# Interface mutations in a nanobody against (S)-2-hydroxy-acid oxidase

The target is (S)-2-hydroxy-acid oxidase from *Sphingopyxis macrogoltabida*.

Target sequence: MKGRPPSWNPFAGLYPHTWTEVIEFGSKGRLGMPAAVRRRLTWFESATAQGLLATLEPNGRAKLDAWEDHGNEVVQLVRKAIDAASSGKSDMALAALDRYLHISVEDNGRLVAPSNMVSHLDPTGTGKARVVVRDDELWLWSEIKWEAERKDRLALLHRQ

Starting nanobody, numbered sequentially rather than by an antibody scheme: QVQLQESGGGLVQAGGSLRLSCTASGRTDKIISTGWFRQAPGKDREFVAAIFWFDISLDNAGSVKGRFTISRDNAKNTVYLQMNSLKPEDTAVYYCAAGYVSFTINPDDYDYWGQGTQVTVSS

Here is the predicted structure of the unmutated complex.
């Protein structure tokens, strides 16, 4: 039993039940998911067997899921895209399915983000991303986009 | 650490066939992508084909016409590139590469590389 109150969350007024922290990209896109992040997800440790599905979303965000939850659907989408390209159109049609990525993850939470995921999350090359855990979901945000949204949230509070 | 060893290169006449092999050793349990790239003199490395977990594979559009097929034998930790109907333009050093991410043709996303095997297709 922890010695802290059950409602310990410094963002409770803005982001109830949200855990967030900055992480840094290592060489060649390497990331380590912090232990604090991994412990807050009921699914993370069991997901290391088949890896993670990364879904690239607008505004510099990516959602990370256990591959086993949606991987079969993604495999079907990727196969369809490959088949369409293979009909004599383009060898590089996988670019049309850049939204979905399969990422291996080690038991200690280390992973390698693909180059297009790094470009998506860190378009200005700061070397940083924002981890957000909420409602048993894992998100990565561009730190620049996270800070821009924070300013917008603060502006709303001042209007009231 | 993962080591990759290519084999099967050589000299072949146009219209001929070769099968390249790439055998992985070391800590291979988290490797989810294995692919082939090639580099002709004076050119950048070019994606040829890759195979990922769950039997997904990609190839360059040229292989769409049945010339190149990638396959895997998990029991041997070996990935094969079957190259048929070879053309002089296929002459290059062929490199095996392996990595931790799927659905990528970018060589920068592959962590481990073999030393390469020469394929020469004569007229």
């Amino acid at each position: 039993m922890k010695g802290r109150p059950p409602s310990w969350n410094p963002f409770a007024g803005l982001y109830p039940h949200t855990w967030t922290e900055v992480i840094e990209f290592g060489s060649k896109g390497r990331l380590g998911m912090p232990a604090a992040v991994r412990r807050r997800l009921t699914w993370f440790e069991s997901a290391t067997a088949q890896g993670l599905l990364a879904t690239l979303e607008p505004n510099g965000r990516a959602k990370l899921d256990a591959w086993e939850d949606h991987g079969n659907e993604v495999v079907q989408l990727v196969r369809k895209a490959i088949d369409a390209a293979s009909s004599g159109k383009s060898d590089m049609a996988l670019a049309a399915l850049d939204r979905y990525l399969h990422i291996s993850v080690e038991d200690n939470g280390r992973l390698v983000a693909p180059s297009n995921m790094v470009s998506h999350l860190d378009p200005t090359g700061t070397g940083k991303a924002r981890v957000v855990v909420r409602d048993d979901e894992l998100w990565l945000w561009s730190e620049i986009k996270w800070e821009a949204e924070r300013k917008d949230r603060l502006a709303l509070l001042h209007r009231q | 650490q993962v080591q990759l060893q290519e084999s099967g290169g050589g000299l072949v006449q146009a219209g001929g066939s070769l099968r390249l092999s790439c055998t992985a050793s070391g800590r291979t349990d988290k490797i989810i992508s294995t692919g082939w790239f090639r580099q002709a003199p004076g050119k950048d490395r070019e994606f040829v084909a890759a195979i990922f977990w769950f039997d997904i594979s990609l190839d360059n559009a040229g292989s769409v016409k049945g010339r190149f097929t990638i396959s895997r034998d998990n029991a041997k930790n070996t990935v094969y590139l079957q190259m048929n109907s070879l053309k002089p333009e296929d002459t290059a050093v062929y490199y095996c590469a392996a990595g931790y991410v799927s659905f990528t043709i970018n060589p920068d996303d592959y962590d481990y590389w073999g030393q390469g095997t020469q394929v020469t297709v004569s007229s």

All structures and outcomes here are computed predictions, untested by experiment.

## CDR1 and CDR2 around target H102

The first candidate is I32N, in CDR1, where the isoleucine rests against target H102, I103 and S104. In terms of predicted binding, I32N is a step backward from the starting design. The mutant cannot be placed reliably on the target, so lost nonpolar packing is only a possible cause. I32 stays.

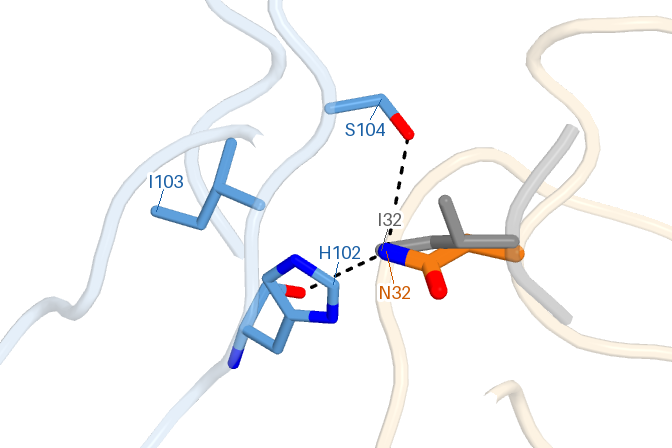
I32N beside target H102, I103 and S104, with the old side chain gray, the new one orange and target residues blue. These views use one predicted model apiece and draw its polar contacts as dashes; the description keeps to bonds found in a majority of the models.

W53S+F54L replaces two aromatic residues of CDR2. W53 touches target Q50 and H102, while F54 touches target W67 and H102 and hydrogen-bonds through its backbone to R79. The pair can be called a winner for predicted binding and is carried forward. S53 meets target W67 and hydrogen-bonds to H102, L54 lies against target N72 and V75, and binder R27 gains a salt bridge to target D107. A small hydroxyl may suit the histidine better than a bulky ring, although neither mutation is tested alone.

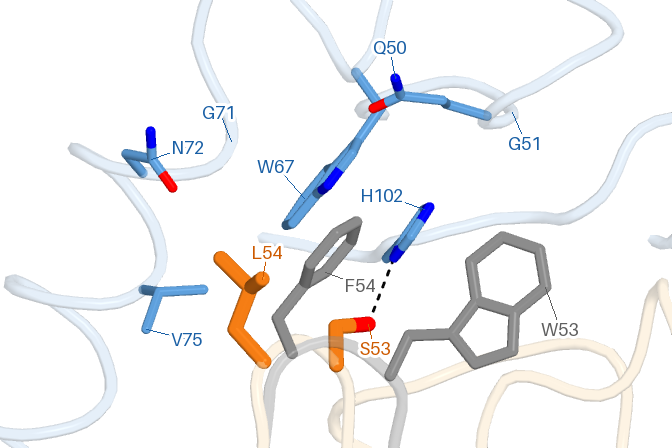
W53S+F54L among target Q50, W67, N72, V75 and H102.

I32N is tried on this new background, where I32 contacts target H102 and I103. Calculations indicate that it strongly disfavors complex formation, and it is dropped. N32 keeps the contact with target H102 and hydrogen-bonds to S104, but leaves I103. In this setting, the polar bond apparently fails to repay the lost packing.

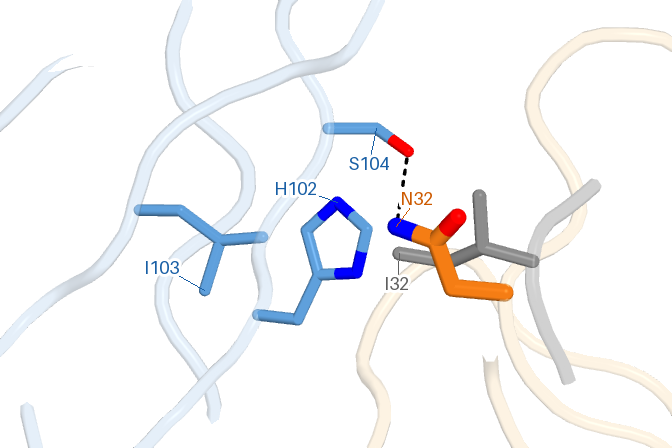
I32N next to target H102, I103 and S104.

## Target S104 and the surrounding contacts

K30T+Y100V alters two neighbors of target S104. Binder K30 hydrogen-bonds to the backbone of target T48 and V105 and, through its own backbone, to S104. Binder Y100 pairs backbones with target S104 and packs against it and V112. With these mutations, the nanobody is expected to bind far worse, and both are discarded. No dependable complex emerges. Threonine may lack the reach of lysine, or valine the broad face of tyrosine.

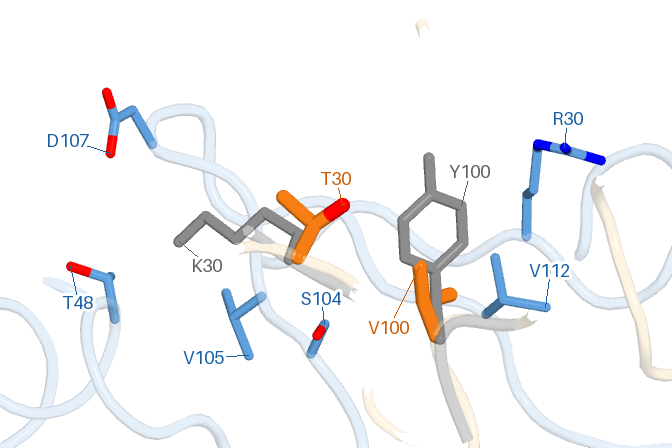
K30T+Y100V with target T48, S104, V105 and V112.

S53E+Y100I+D109T changes the serine at target W67 and H102, the tyrosine at target S104 and V112, and an aspartate that touches target P114 and hydrogen-bonds to S115. This variant is predicted to bind far worse and is not kept. Its position on the target is uncertain. Disturbed hydrogen bonds at binder positions 53 and 109 are plausible causes, as is the missing ring.

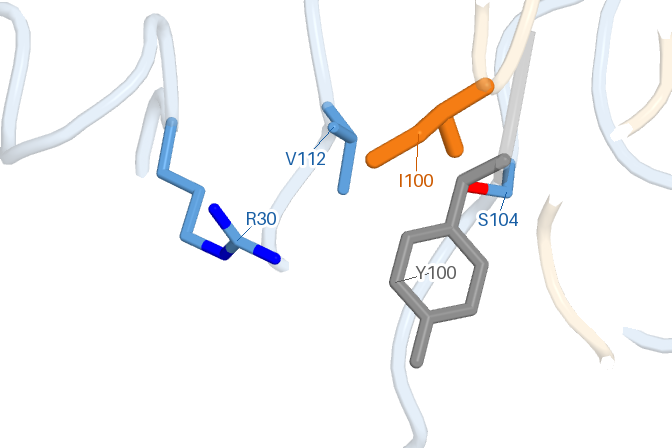
Y100I near target R30, S104 and V112.

L58D+Y100F puts a charge where leucine meets target I82 and removes the hydroxyl from the tyrosine lying on target S104 and V112. Versus the best design so far, it binds worse in the prediction and is set aside. F100 reproduces the tyrosine's contacts, whereas D58 finds no lasting partner. Binder F52 reaches target I82 instead, and binder L54 leaves target N72 and V75. A carboxylate beside a nonpolar helix surface seems the likelier problem, although the pair does not isolate it.

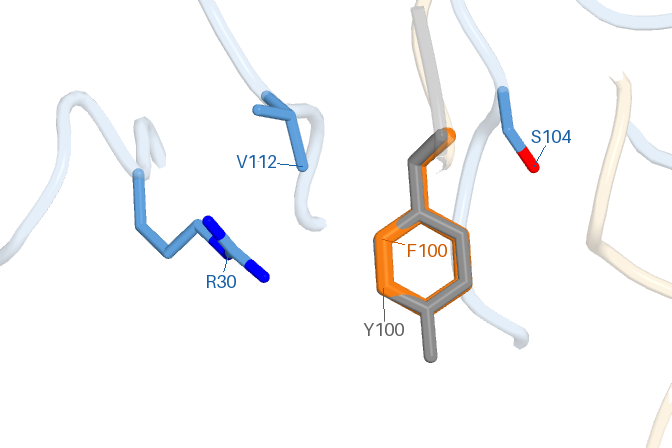
Y100F near target R30, S104 and V112.

S102N+D111W affects two polar sites of CDR3: S102 shares a backbone hydrogen bond with target H102, and D111 forms a salt bridge with target R30. For computed binding, this is a large step backward, so both original residues stay. The complex is too uncertain to assign contacts. Tryptophan cannot supply the negative charge, and asparagine may fit poorly where the backbones pair.

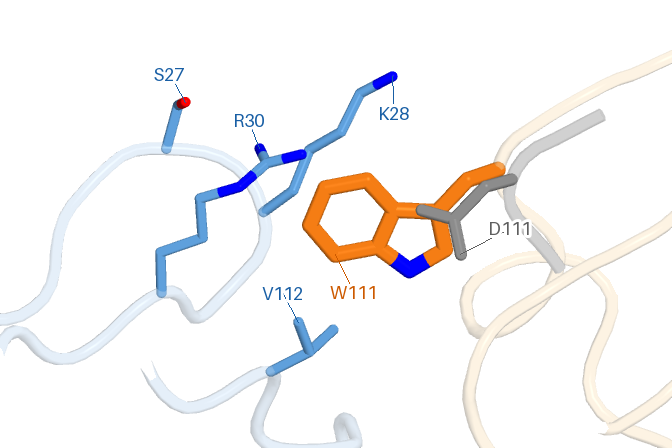
D111W with target S27, K28, R30 and V112.

## The helical face and its neighbors

K30R+L58I+S102T makes three chemically conservative changes. The original residues contact, respectively, target T48, S104 and V105; target I82; and the backbone of target H102. The combination counts as a heavy loser for predicted binding and is rejected. No trustworthy arrangement is obtained to explain why, but preserving charge and polarity appears insufficient when shape changes.

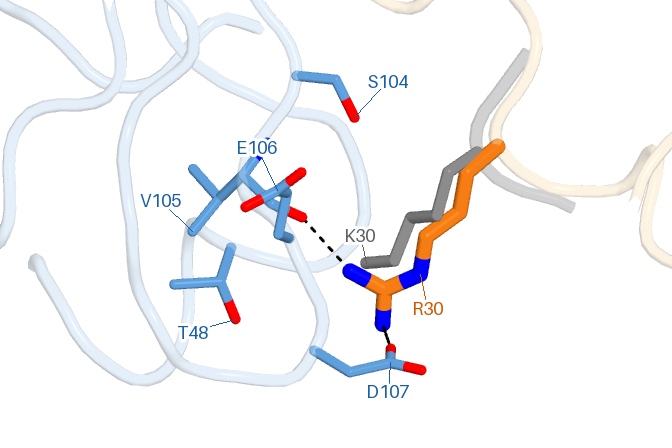
K30R beside target T48, S104, V105 and D107.

L58I alone moves the branch point of the side chain touching target I82. The calculations indicate that it disfavors complex formation, and L58 remains. I58 still touches target I82 and also reaches L97, so the contacts do not explain the loss. Together with the aspartate variant, this suggests that leucine's shape may matter as well as its nonpolar character.

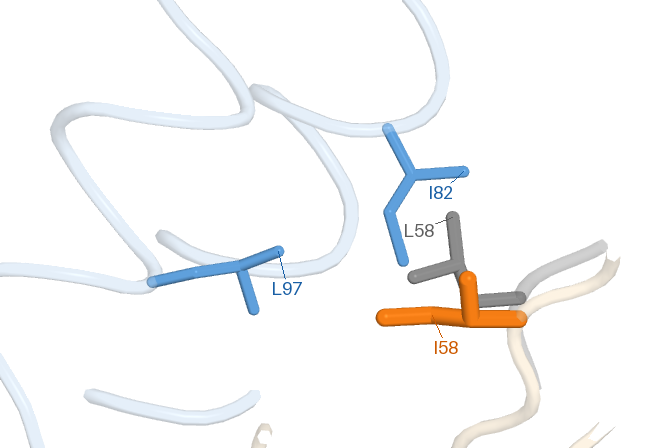
L58I against target I82 and L97.

K30N+L54I shortens the lysine that bonds to the backbone of target T48 and V105 and reshapes the leucine on target N72 and V75. If both mutations are made, the nanobody is expected to bind much worse, and neither is retained. The binding geometry is unresolved. Every candidate replacing K30 fares badly, which points to the lysine, although each carries other mutations too.

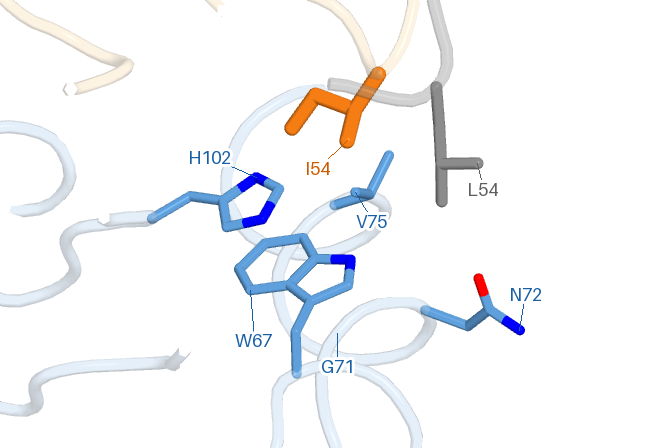
L54I among target W67, N72, V75 and H102.

## CDR3 between target W67 and S115

F103L removes a ring nestled among target W67, V78, L101 and H102. Against the best design so far, its modelled binding is far worse, and F103 is kept. The mutant has no reliable placement. Leucine is also hydrophobic, so the site probably needs the size and flat aromatic face of phenylalanine.

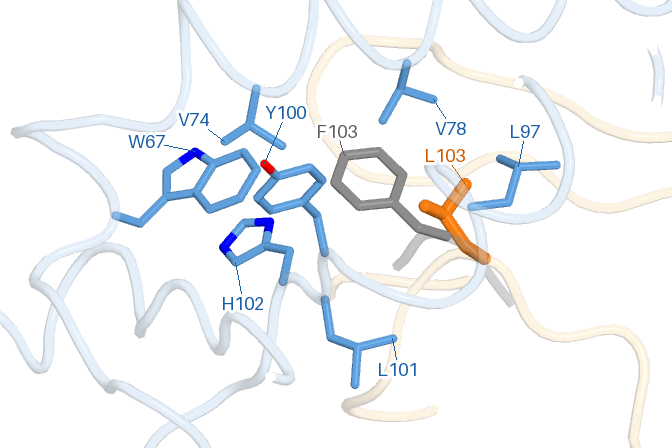
F103L surrounded by target W67, V78, L101 and H102.

T104V swaps a hydroxyl for a methyl group on a CDR3 residue with no persistent target contact. In terms of predicted binding, it is a large improvement and becomes the best design so far. V104 packs against target P114, and binder V101 gains target L101. The gain comes despite loss of the salt bridge from binder R27 to target D107 and of packing between binder Y100 and target V112. Valine likely extends the nonpolar contact surface without demanding more room than threonine.

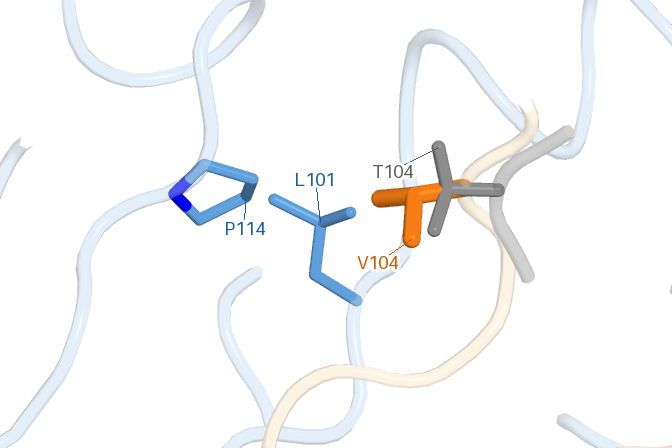
T104V beside target L101 and P114.

L54H+F103L changes the leucine on target N72 and V75 along with the phenylalanine, which now touches target W67, V78 and L101. The pair is a loser for computed binding and is dropped. H54 contacts target W67 and V75 and bonds through its backbone to R79, and binder R27 and K30 form salt bridges with target D107. However, L103 retains only target V78, and binder I56 leaves target R79 and I82. The added contacts seem unable to offset an underfilled hydrophobic site.

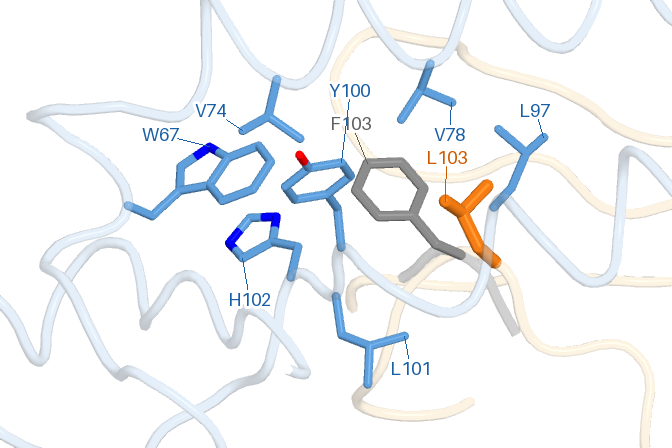
F103L with target W67, V78 and L101.

I32Y+V101I enlarges two residues facing the target's strands. I32 touches target H102 and I103, and V101 touches target L101, I103, V112 and P114. Calculations show complex formation to be strongly disfavored, and neither mutation is kept. I101 has the same partners as valine, while Y32 adds packing and hydrogen bonds to the backbone of target Q50 and G51. Meanwhile, CDR2 loses contacts with target N72, V78 and I82, suggesting that the extra bulk shifts the binder on the helical face.

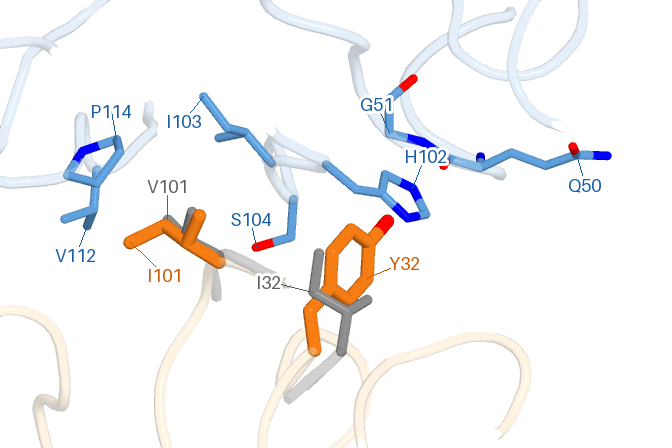
I32Y+V101I among target Q50, G51, I103, V112 and P114.

F103L+D111Q removes both the ring at target W67, V78 and L101 and the charge paired with target R30. With these changes, the nanobody is predicted to bind far worse, so the candidate is discarded. L103 again touches only target V78, and Q111 rests on target V112 without a salt bridge. Because F103L is already very damaging alone on an earlier background, the cost of neutralizing D111 remains unclear.

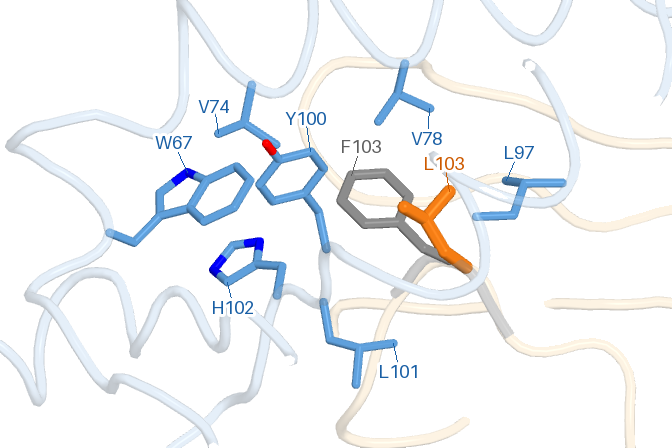
F103L near target W67, V74, V78 and L101.

D109W replaces the aspartate that lies against target P114 and S115 and hydrogen-bonds to that serine, including its backbone. This variant binds far worse in the prediction, and D109 stays. No credible bound structure results. A compact hydrogen-bond acceptor probably suits this site, whereas an indole would remove those bonds and could crowd it.

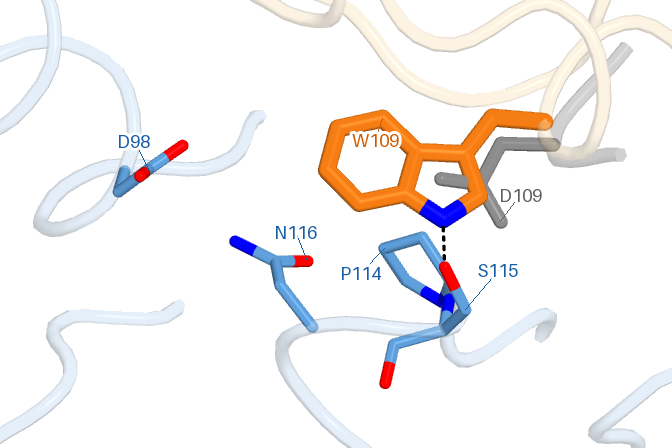
D109W beside target D98, P114, S115 and N116.

## CDR1 and CDR2 across strand and helices

I32N is now made on the design carrying V104, where I32 still touches target H102 and I103. Versus the best design so far, it is predicted to bind about equally well, and it is not adopted. N32 hydrogen-bonds to the backbone of target H102 and to S104. The backbone bond, not seen for this mutation earlier, may compensate for lost packing and help explain why its effect depends on the background.

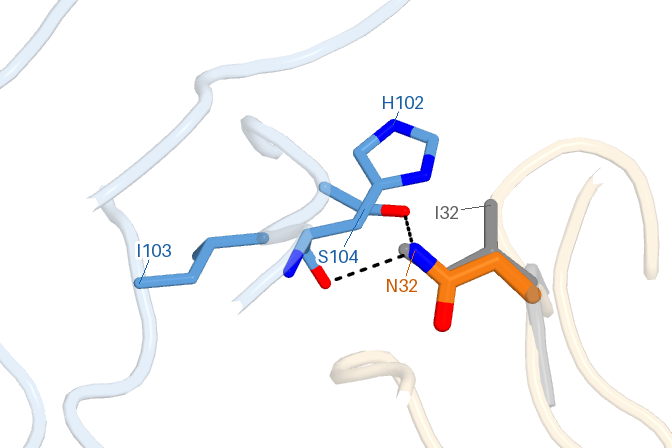
I32N alongside target H102, I103 and S104.

I32N+F52W+L54G changes the isoleucine on target H102 and I103, a phenylalanine with no stable target partner, and the leucine on target N72 and V75. In terms of predicted binding, the combination is an improvement and is kept. N32 bonds to the backbone of target H102, W52 reaches target L97, and the G54 backbone bonds to target R79. Binder K30 gains a salt bridge to target D107, while binder I56 loses target R79 and I82. The larger ring may add hydrophobic contact while glycine lets the loop adjust, but their contributions cannot be separated.

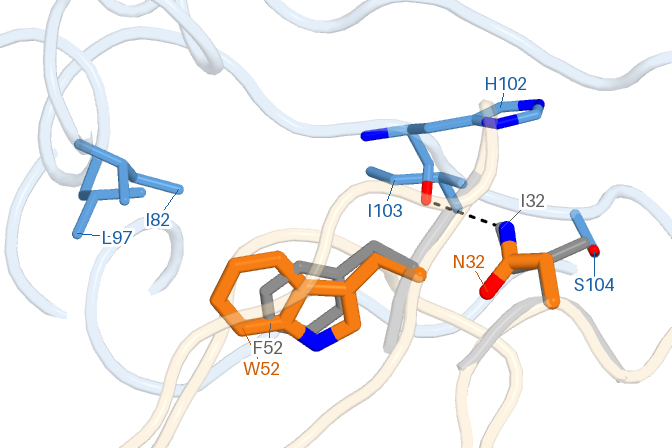
I32N+F52W with target I82, L97, H102, I103 and S104.

## The whole interface

The best design overall is I32N+F52W+W53S+F54G+T104V relative to the start. It is predicted to bind far better than the starting nanobody, with a confidently modelled interface.

Final sequence: QVQLQESGGGLVQAGGSLRLSCTASGRTDKINSTGWFRQAPGKDREFVAAIWSGDISLDNAGSVKGRFTISRDNAKNTVYLQMNSLKPEDTAVYYCAAGYVSFVINPDDYDYWGQGTQVTVSS

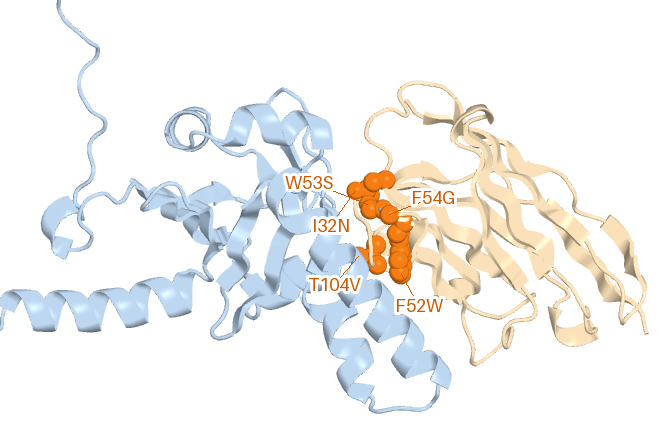
The whole final complex, with the target pale blue, the binder pale orange and side chains that differ from the start as orange spheres.

The predictions favor a CDR3 that pairs its backbone with target S104 and H102, through binder Y100 and S102, and surrounds those bonds with nonpolar packing. Binder V101 covers the strand surface, aromatic F103 fits against target W67, V78 and L101, and V104, the only gain traced to a single mutation, meets target P114. Around this core, they favor binder D109 at target S115 and, less certainly, an acidic residue at 111 for target R30 and lysine at 30 for the backbone of target T48 and V105.

In CDR2, the favored combination is tryptophan at 52, small residues at 53 and 54, and nonpolar I56 and L58 against the helical face. Binder position 32 accepts isoleucine or, in a suitable background, asparagine. The predictions argue against shrinking binder F103, putting bulk at 109, enlarging 32 and 101 together, or replacing L58 with aspartate or even isoleucine.